Mutating a minibinder against ribosomal protein bS6

The target is small ribosomal subunit protein bS6 from a candidate division WOR-3 bacterium: MRNYEMVVILDTALADTDRDSLIGKLKNIIEKKGKLQAMEIWGKRELAYEINHRKEGFYVIFNFEAPPETINELKQEIRMNKSYLRELIVRK

The starting design is an 80-residue minibinder: SRVREAFRAAKPVFRRLAEILNAGKPGTYPIPYKRSSVDIHIDKDGRVSGIIDAAEFAPEVTAHLAKIHFNPAAAKEVLN

The two are predicted to dock like this:
């Protein structure tokens, strides 16, 4: 088990319910074998460069403890859905 | 100070990361730092993903690195 911080940027074109659903999916993946310690919603922020012609992104920060396989599942989920614009995982 | 020296040592990482994010070119970019690296991937759609091993960075530097994968201007502030 390692401590991680994951920063995810979601497409602002998402309806609120669709965005909340994706956030919930990431929480479920974390909680399956790990423990979500904190989640911070930073909201809409300007991107430093455009992604798919977007100038804004919706920022969510997850702090959690999990085994390495959880990271692979998170990456797979994020890779499968283009509504995730960016992801960065900090392994602590 | 400990914090100022830590940012000075990490300056090349911040510079390289800002360059990668500003260019936005698809590819895989390992940015070496001490015995580790900041691994950044940009796919064909411009999506940025990455992993940082925080064990090599001071906590203050790690917090700033998390900011700048979303905002190259924050990386530029360290380069002053």

The site centres on the target strand running from Leu85 to Arg91. The binder lays its third strand alongside it, with Val48, Gly50, Ile52 and the following loop residue Ala54 making backbone hydrogen bonds to target Glu87, Ile89 and Arg91. The binder's second helix covers a hydrophobic patch formed by target Val7, Ile9 and Leu88, while target Lys75 and Lys82 flank the paired strands. All structures and binding effects here come from computation, not from experiment. Each candidate is compared with the baseline, the best design so far.

L21Q+D43N+D45K is predicted to weaken binding. In the starting binder, Leu21 rests against target Tyr49, Asp45 forms a salt bridge with target Lys82, and Asp43 has no stable partner. The candidate cannot be placed reliably on the target. A lysine facing Lys82 may be repelled, but the three mutations are not separated. The starting design remains the baseline.

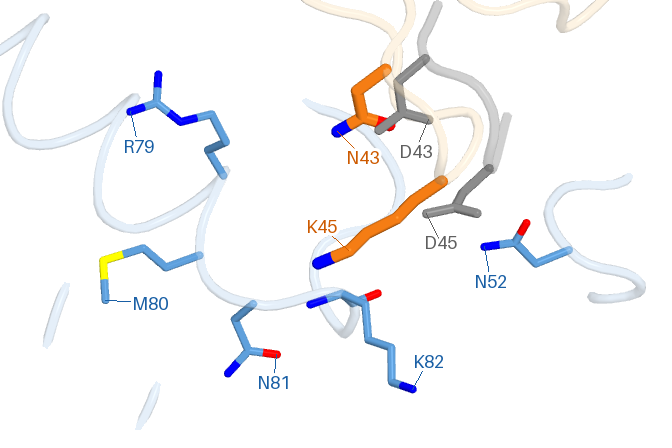
D45K and D43N near target Asn52 and Arg79 to Lys82, with old side chains in gray, new ones in orange and target residues in blue. These views use one predicted model apiece and draw its polar contacts as dashes; only those that persist from model to model count as bonds in the text.

R47T+H69F gives a large predicted gain. Binder Arg47, in the third strand, hydrogen bonds to the target backbone at Ile78, Asn81 and Tyr84, but holds its positive charge near Lys82. Thr47 simply sits against target Leu85. In the second helix, Phe69 keeps the histidine's backbone hydrogen bond to target Arg86 and extends its packing from Leu88 to Arg86 and Glu87. Less repulsion and broader packing may both help, although binder Pro72 loses touch with target Ala48. Both mutations enter the baseline.

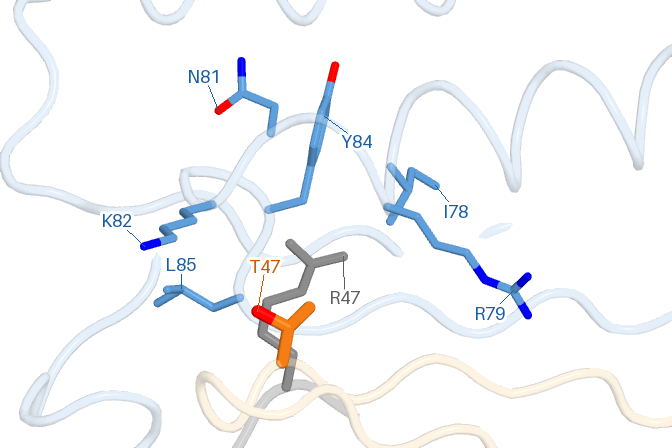
R47T with target Ile78, Asn81, Lys82, Tyr84 and Leu85.

G46L+I51Y+D53E leaves predicted affinity about the same. Along the binder's third strand, Tyr51 reaches beyond target Lys75 to Tyr4, Ile71 and Ile89, Glu53 retains the aspartate's salt bridge to Arg91, and Leu46 only grazes Leu85. Binder Ser49 and Gly50 also gain hydrogen bonds. The contacts do not explain why this brings no net benefit, and the baseline stays.

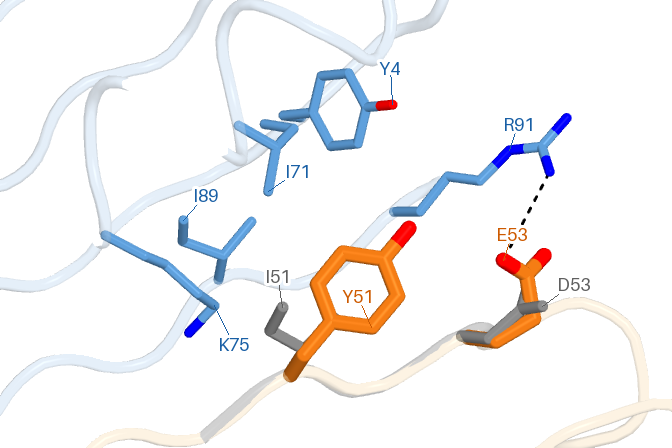
I51Y and D53E with target Tyr4, Ile71, Lys75, Ile89 and Arg91.

G50K is expected to reduce affinity sharply. Binder Gly50 lies in the middle of the strand pairing, bonded through its backbone to target Glu87 and Ile89. With lysine there, no convincing complex emerges, which suggests that there is little room for a long, charged side chain. Glycine is kept.

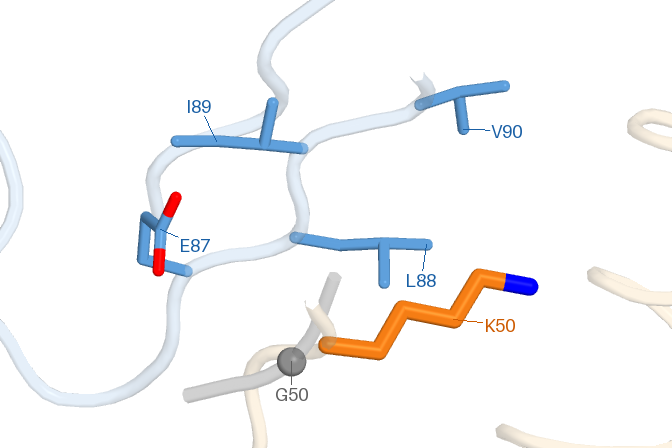
G50K overlaid on the baseline pose, beside target Glu87 to Val90.

N71M makes no appreciable difference to predicted binding. Asn71, in a binder loop, touches target Ala48, whereas methionine finds no lasting partner. That contact seems to contribute little, and the mutation is not adopted.

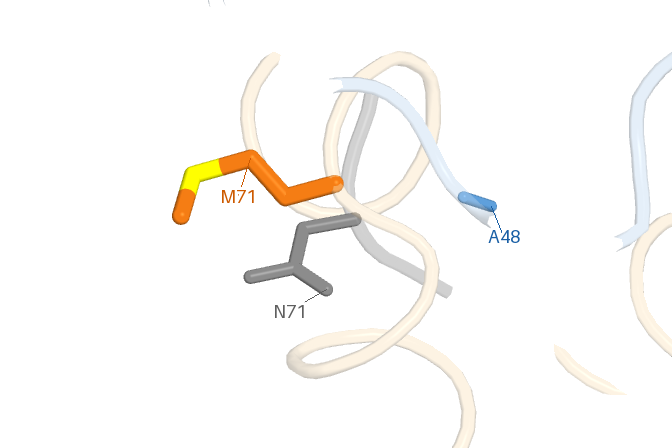
N71M with target Ala48.

H41Q+S49P+I51V is predicted to bind far worse. In the baseline, binder His41 meets target Arg79, Ile51 lies against target Lys75, and Ser49 brushes target Glu87. The candidate has no well-defined binding mode. Proline is a plausible cause, since it lacks an amide hydrogen and tends to distort strands, but it is not tested alone. All three mutations are dropped.

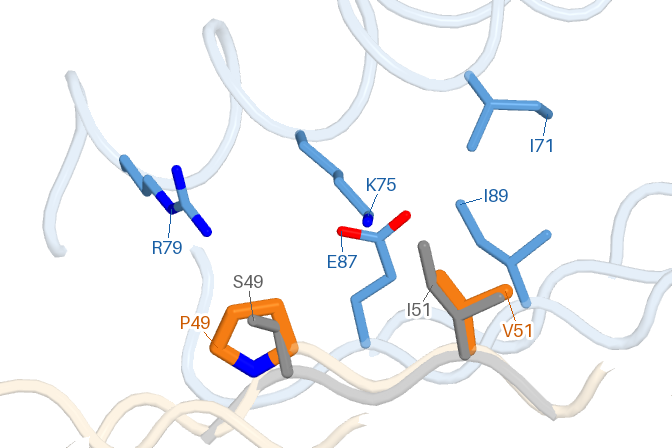
I51V and S49P with target Ile71, Lys75, Arg79, Glu87 and Ile89.

I52L brings a predicted loss. Like isoleucine, leucine contacts target Leu88 and Val90 and keeps the backbone bonds to Ile89 and Arg91. Binder Asp53 even gains a salt bridge to target Arg2, so the contacts do not account for the result. Isoleucine branches at its beta carbon, a shape that generally favors strands and may fit better here. Ile52 stays.

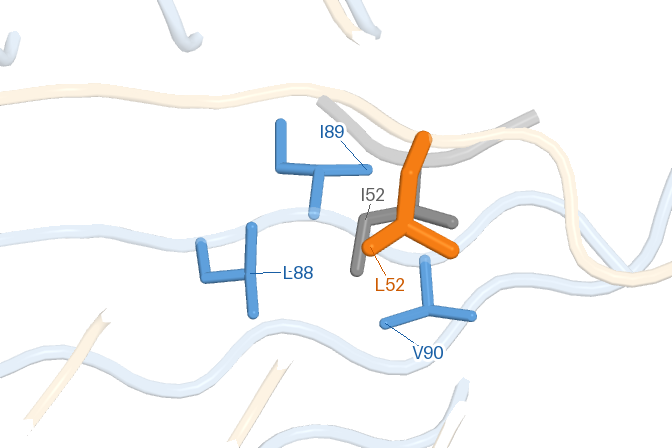
I52L with target Leu88, Ile89 and Val90.

V48Y+A54L is predicted to weaken binding greatly. Binder Tyr48 adds hydrogen bonds to target Tyr49 and Arg86, Leu54 adds packing against target Val90 and Lys92, and Asp53 again pairs with target Arg2. However, position 48 loses its backbone bond to target Leu85, while keeping the one to Glu87. The bulkier residues may disturb the ends of the paired strand, though neither can be singled out. The baseline is unchanged.

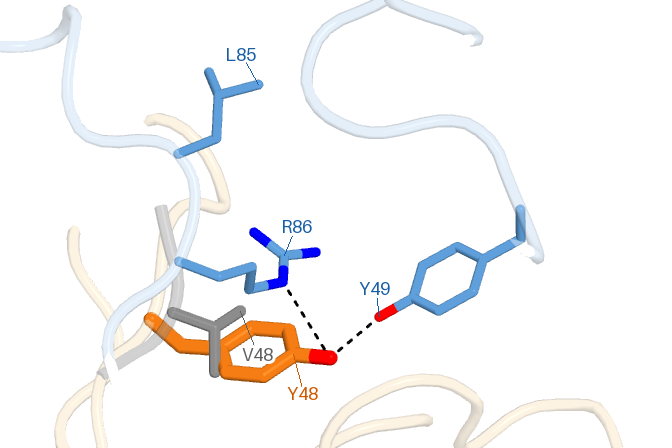
V48Y with target Tyr49, Leu85 and Arg86.

I52P produces a large predicted loss. Binder Ile52 pairs its backbone with target Ile89 and Arg91, and proline removes the amide hydrogen that such pairing needs. That, along with giving up a side chain suited to target Leu88 and Val90, probably explains why the candidate has no dependable placement. It is set aside.

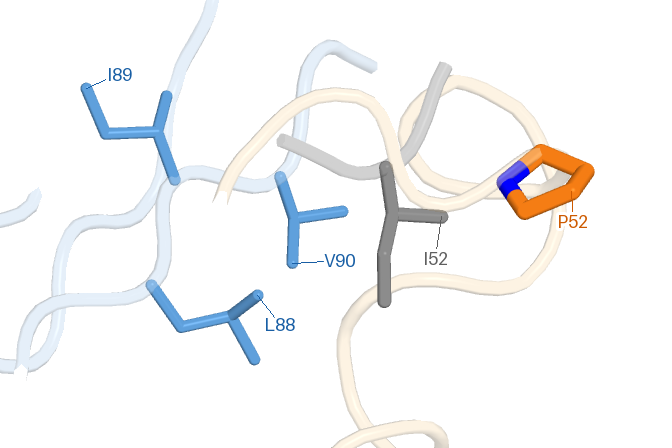
I52P overlaid on the baseline pose, beside target Leu88, Ile89 and Val90.

I52R is expected to reduce affinity severely. Arginine could in principle make the backbone bonds, yet the bound arrangement is again uncertain. A charged side chain is likely a poor match for target Leu88 and Val90. Taken together, leucine, proline and arginine suggest that this binder position needs both hydrophobicity and a strand-friendly shape, and isoleucine is retained.

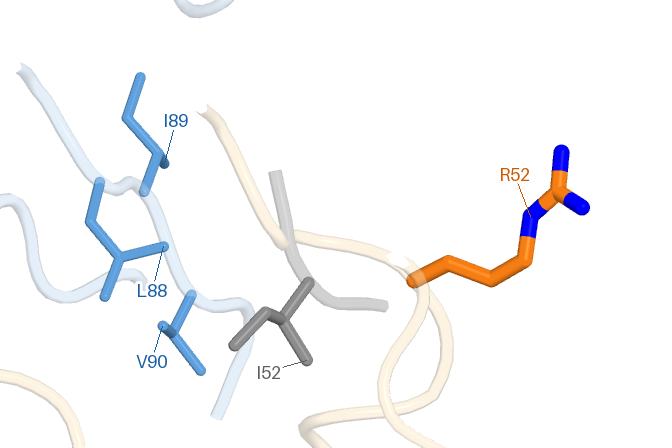
I52R with target Leu88, Ile89 and Val90.

F7Y+F70L is predicted to bind about as well as the baseline. Binder position 7, in the first helix, makes no consistent contact with either residue. Leu70 keeps the phenylalanine's contacts with target Val7 and Leu88 but gives up Ile9 and Arg86. A smaller hydrophobic side chain appears adequate on this patch, but neither mutation is carried forward.

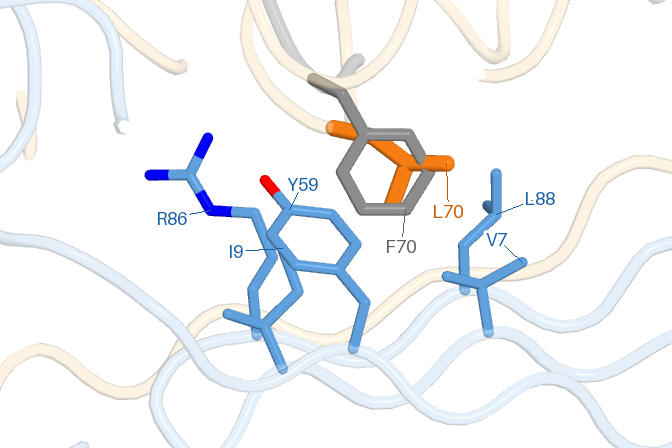
F70L with target Val7, Ile9, Tyr59, Arg86 and Leu88.

S49V is essentially neutral for predicted affinity. Binder Ser49 only skims target Glu87, and valine adds similarly faint contacts with Lys75 and Ile78. Neither side chain seems to engage the target enough to matter, so serine remains.

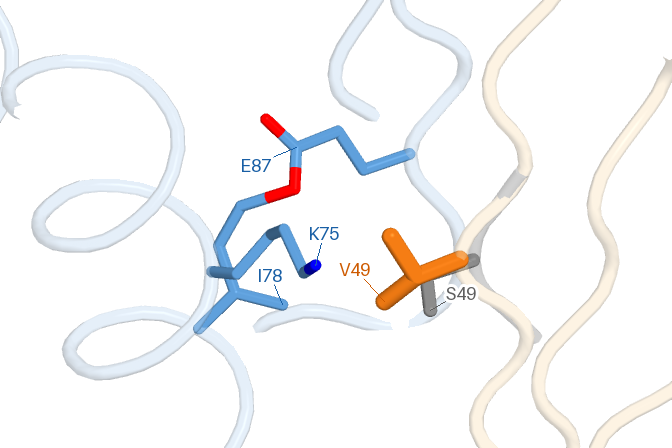
S49V with target Lys75, Ile78 and Glu87.

D45E is expected to enhance affinity. In the current baseline, binder Asp45 touches target Lys82 without the salt bridge it had at the start. Glutamate restores that bridge, probably because its extra methylene lets the carboxylate reach from the loop. Binder Asp53 also gains packing against target Arg91. D45E joins the baseline.

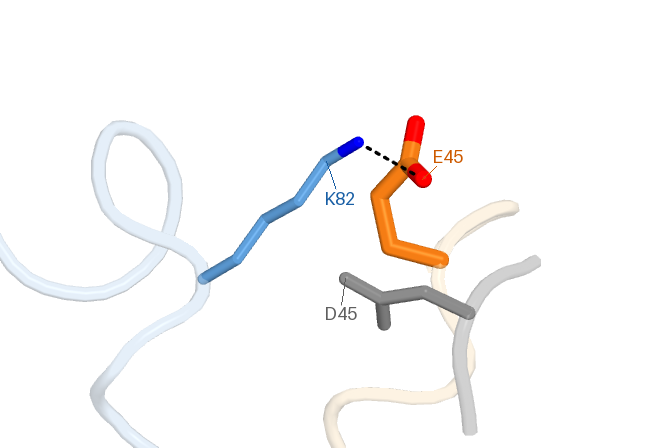
D45E with target Lys82.

T47W+G50K+F70K gives a steep predicted loss. In the baseline, binder Thr47 hydrogen bonds to the backbone of target Tyr84, Gly50 pairs with the target strand, and Phe70 covers target Val7, Ile9, Arg86 and Leu88. The candidate yields no trustworthy complex. G50K did the same alone and may be sufficient, so any further cost of a bulky Trp47 or a charged Lys70 is unknown. None is kept.

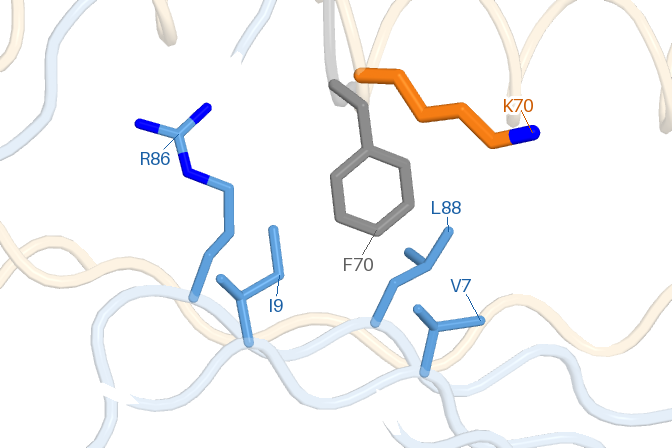
F70K overlaid on the baseline pose, beside target Val7, Ile9, Arg86 and Leu88.

V48F+G50S+F69A is predicted to bind much worse. Binder Val48 and Gly50 pair with the target strand, and Phe69 lies across its Arg86, Glu87 and Leu88. After mutation, the binder's position is unresolved. Crowding the strand while stripping a ring from the helix could explain this, though the effect of each mutation is unknown. The baseline holds.

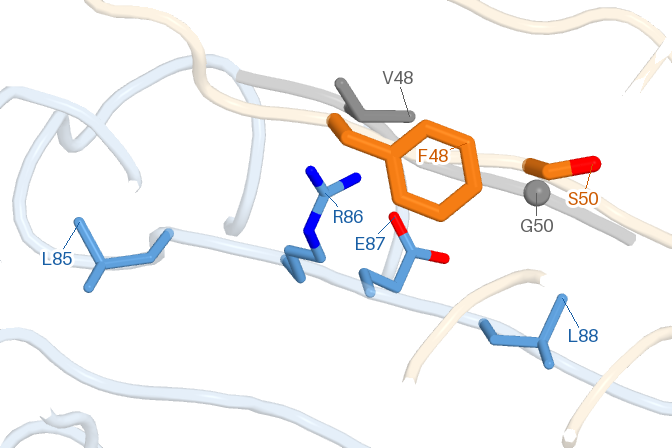
V48F and G50S with target Leu85 to Leu88.

P30K+H64F+A66K is predicted to strengthen binding. In the binder's second helix, Ala66 hardly reaches target Leu88. Lys66 lies against Leu88 and Val90 and forms a salt bridge with target Glu5, a setting that suits its hydrocarbon stem and charged tip. Binder positions 30 and 64 have no persistent target contact before or after. A66K is therefore the likeliest contributor, but it is not isolated, and the others could act through the binder's fold. All three are kept.

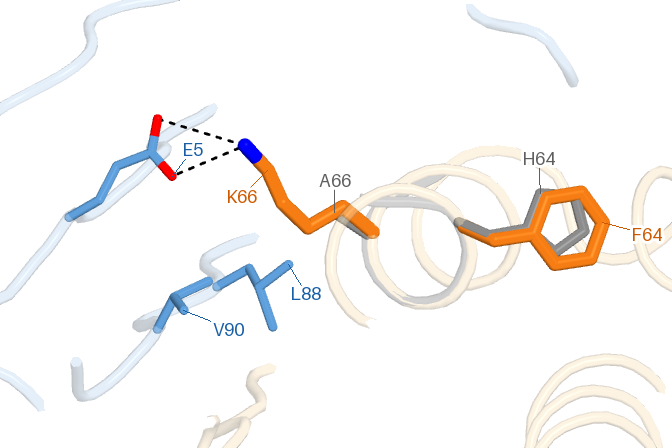
A66K and H64F with target Glu5, Leu88 and Val90.

The best design carries P30K+D45E+R47T+H64F+A66K+H69F, has a confidently modelled interface, and is predicted to bind far better than the start: SRVREAFRAAKPVFRRLAEILNAGKPGTYKIPYKRSSVDIHIDKEGTVSGIIDAAEFAPEVTAFLKKIFFNPAAAKEVLN

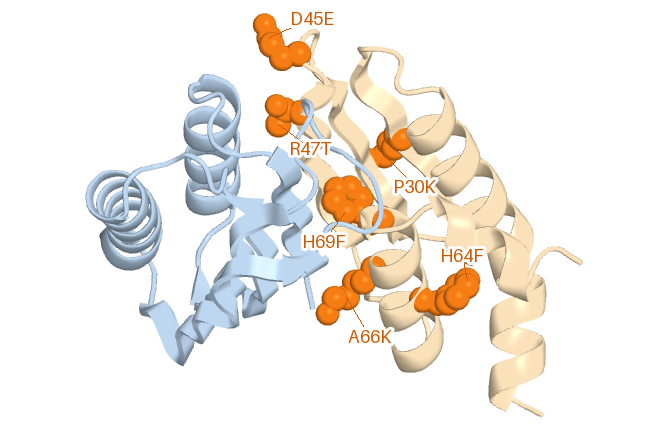
The whole final complex, with the target in pale blue, the binder in pale orange and side chains that differ from the start as orange spheres.

Against this target, the predictions favor a binder strand that pairs cleanly with target Glu87, Ile89 and Arg91. Binder Val48, Gly50, Ile52 and Ala54 carry that pairing, with the most direct evidence for glycine at 50 and isoleucine at 52. On the binder's second helix, they favor phenylalanine at 69 and a hydrophobic residue at 70, phenylalanine or leucine, over target Val7 and Leu88.

Around this core, the predictions favor complementary charges on the binder: an acid at 53 for target Arg91, lysine at 66 for target Glu5, and glutamate at 45 with a neutral threonine at 47 near target Lys82. The choices at 47, 66 and 69 rest on combined mutations, and in the final model Glu45 touches Lys82 without a salt bridge. The predictions disfavor proline in the pairing strand, long positive side chains at 50 or 52 and, less certainly, aromatic bulk at 48. Extra contacts alone do not ensure a predicted gain.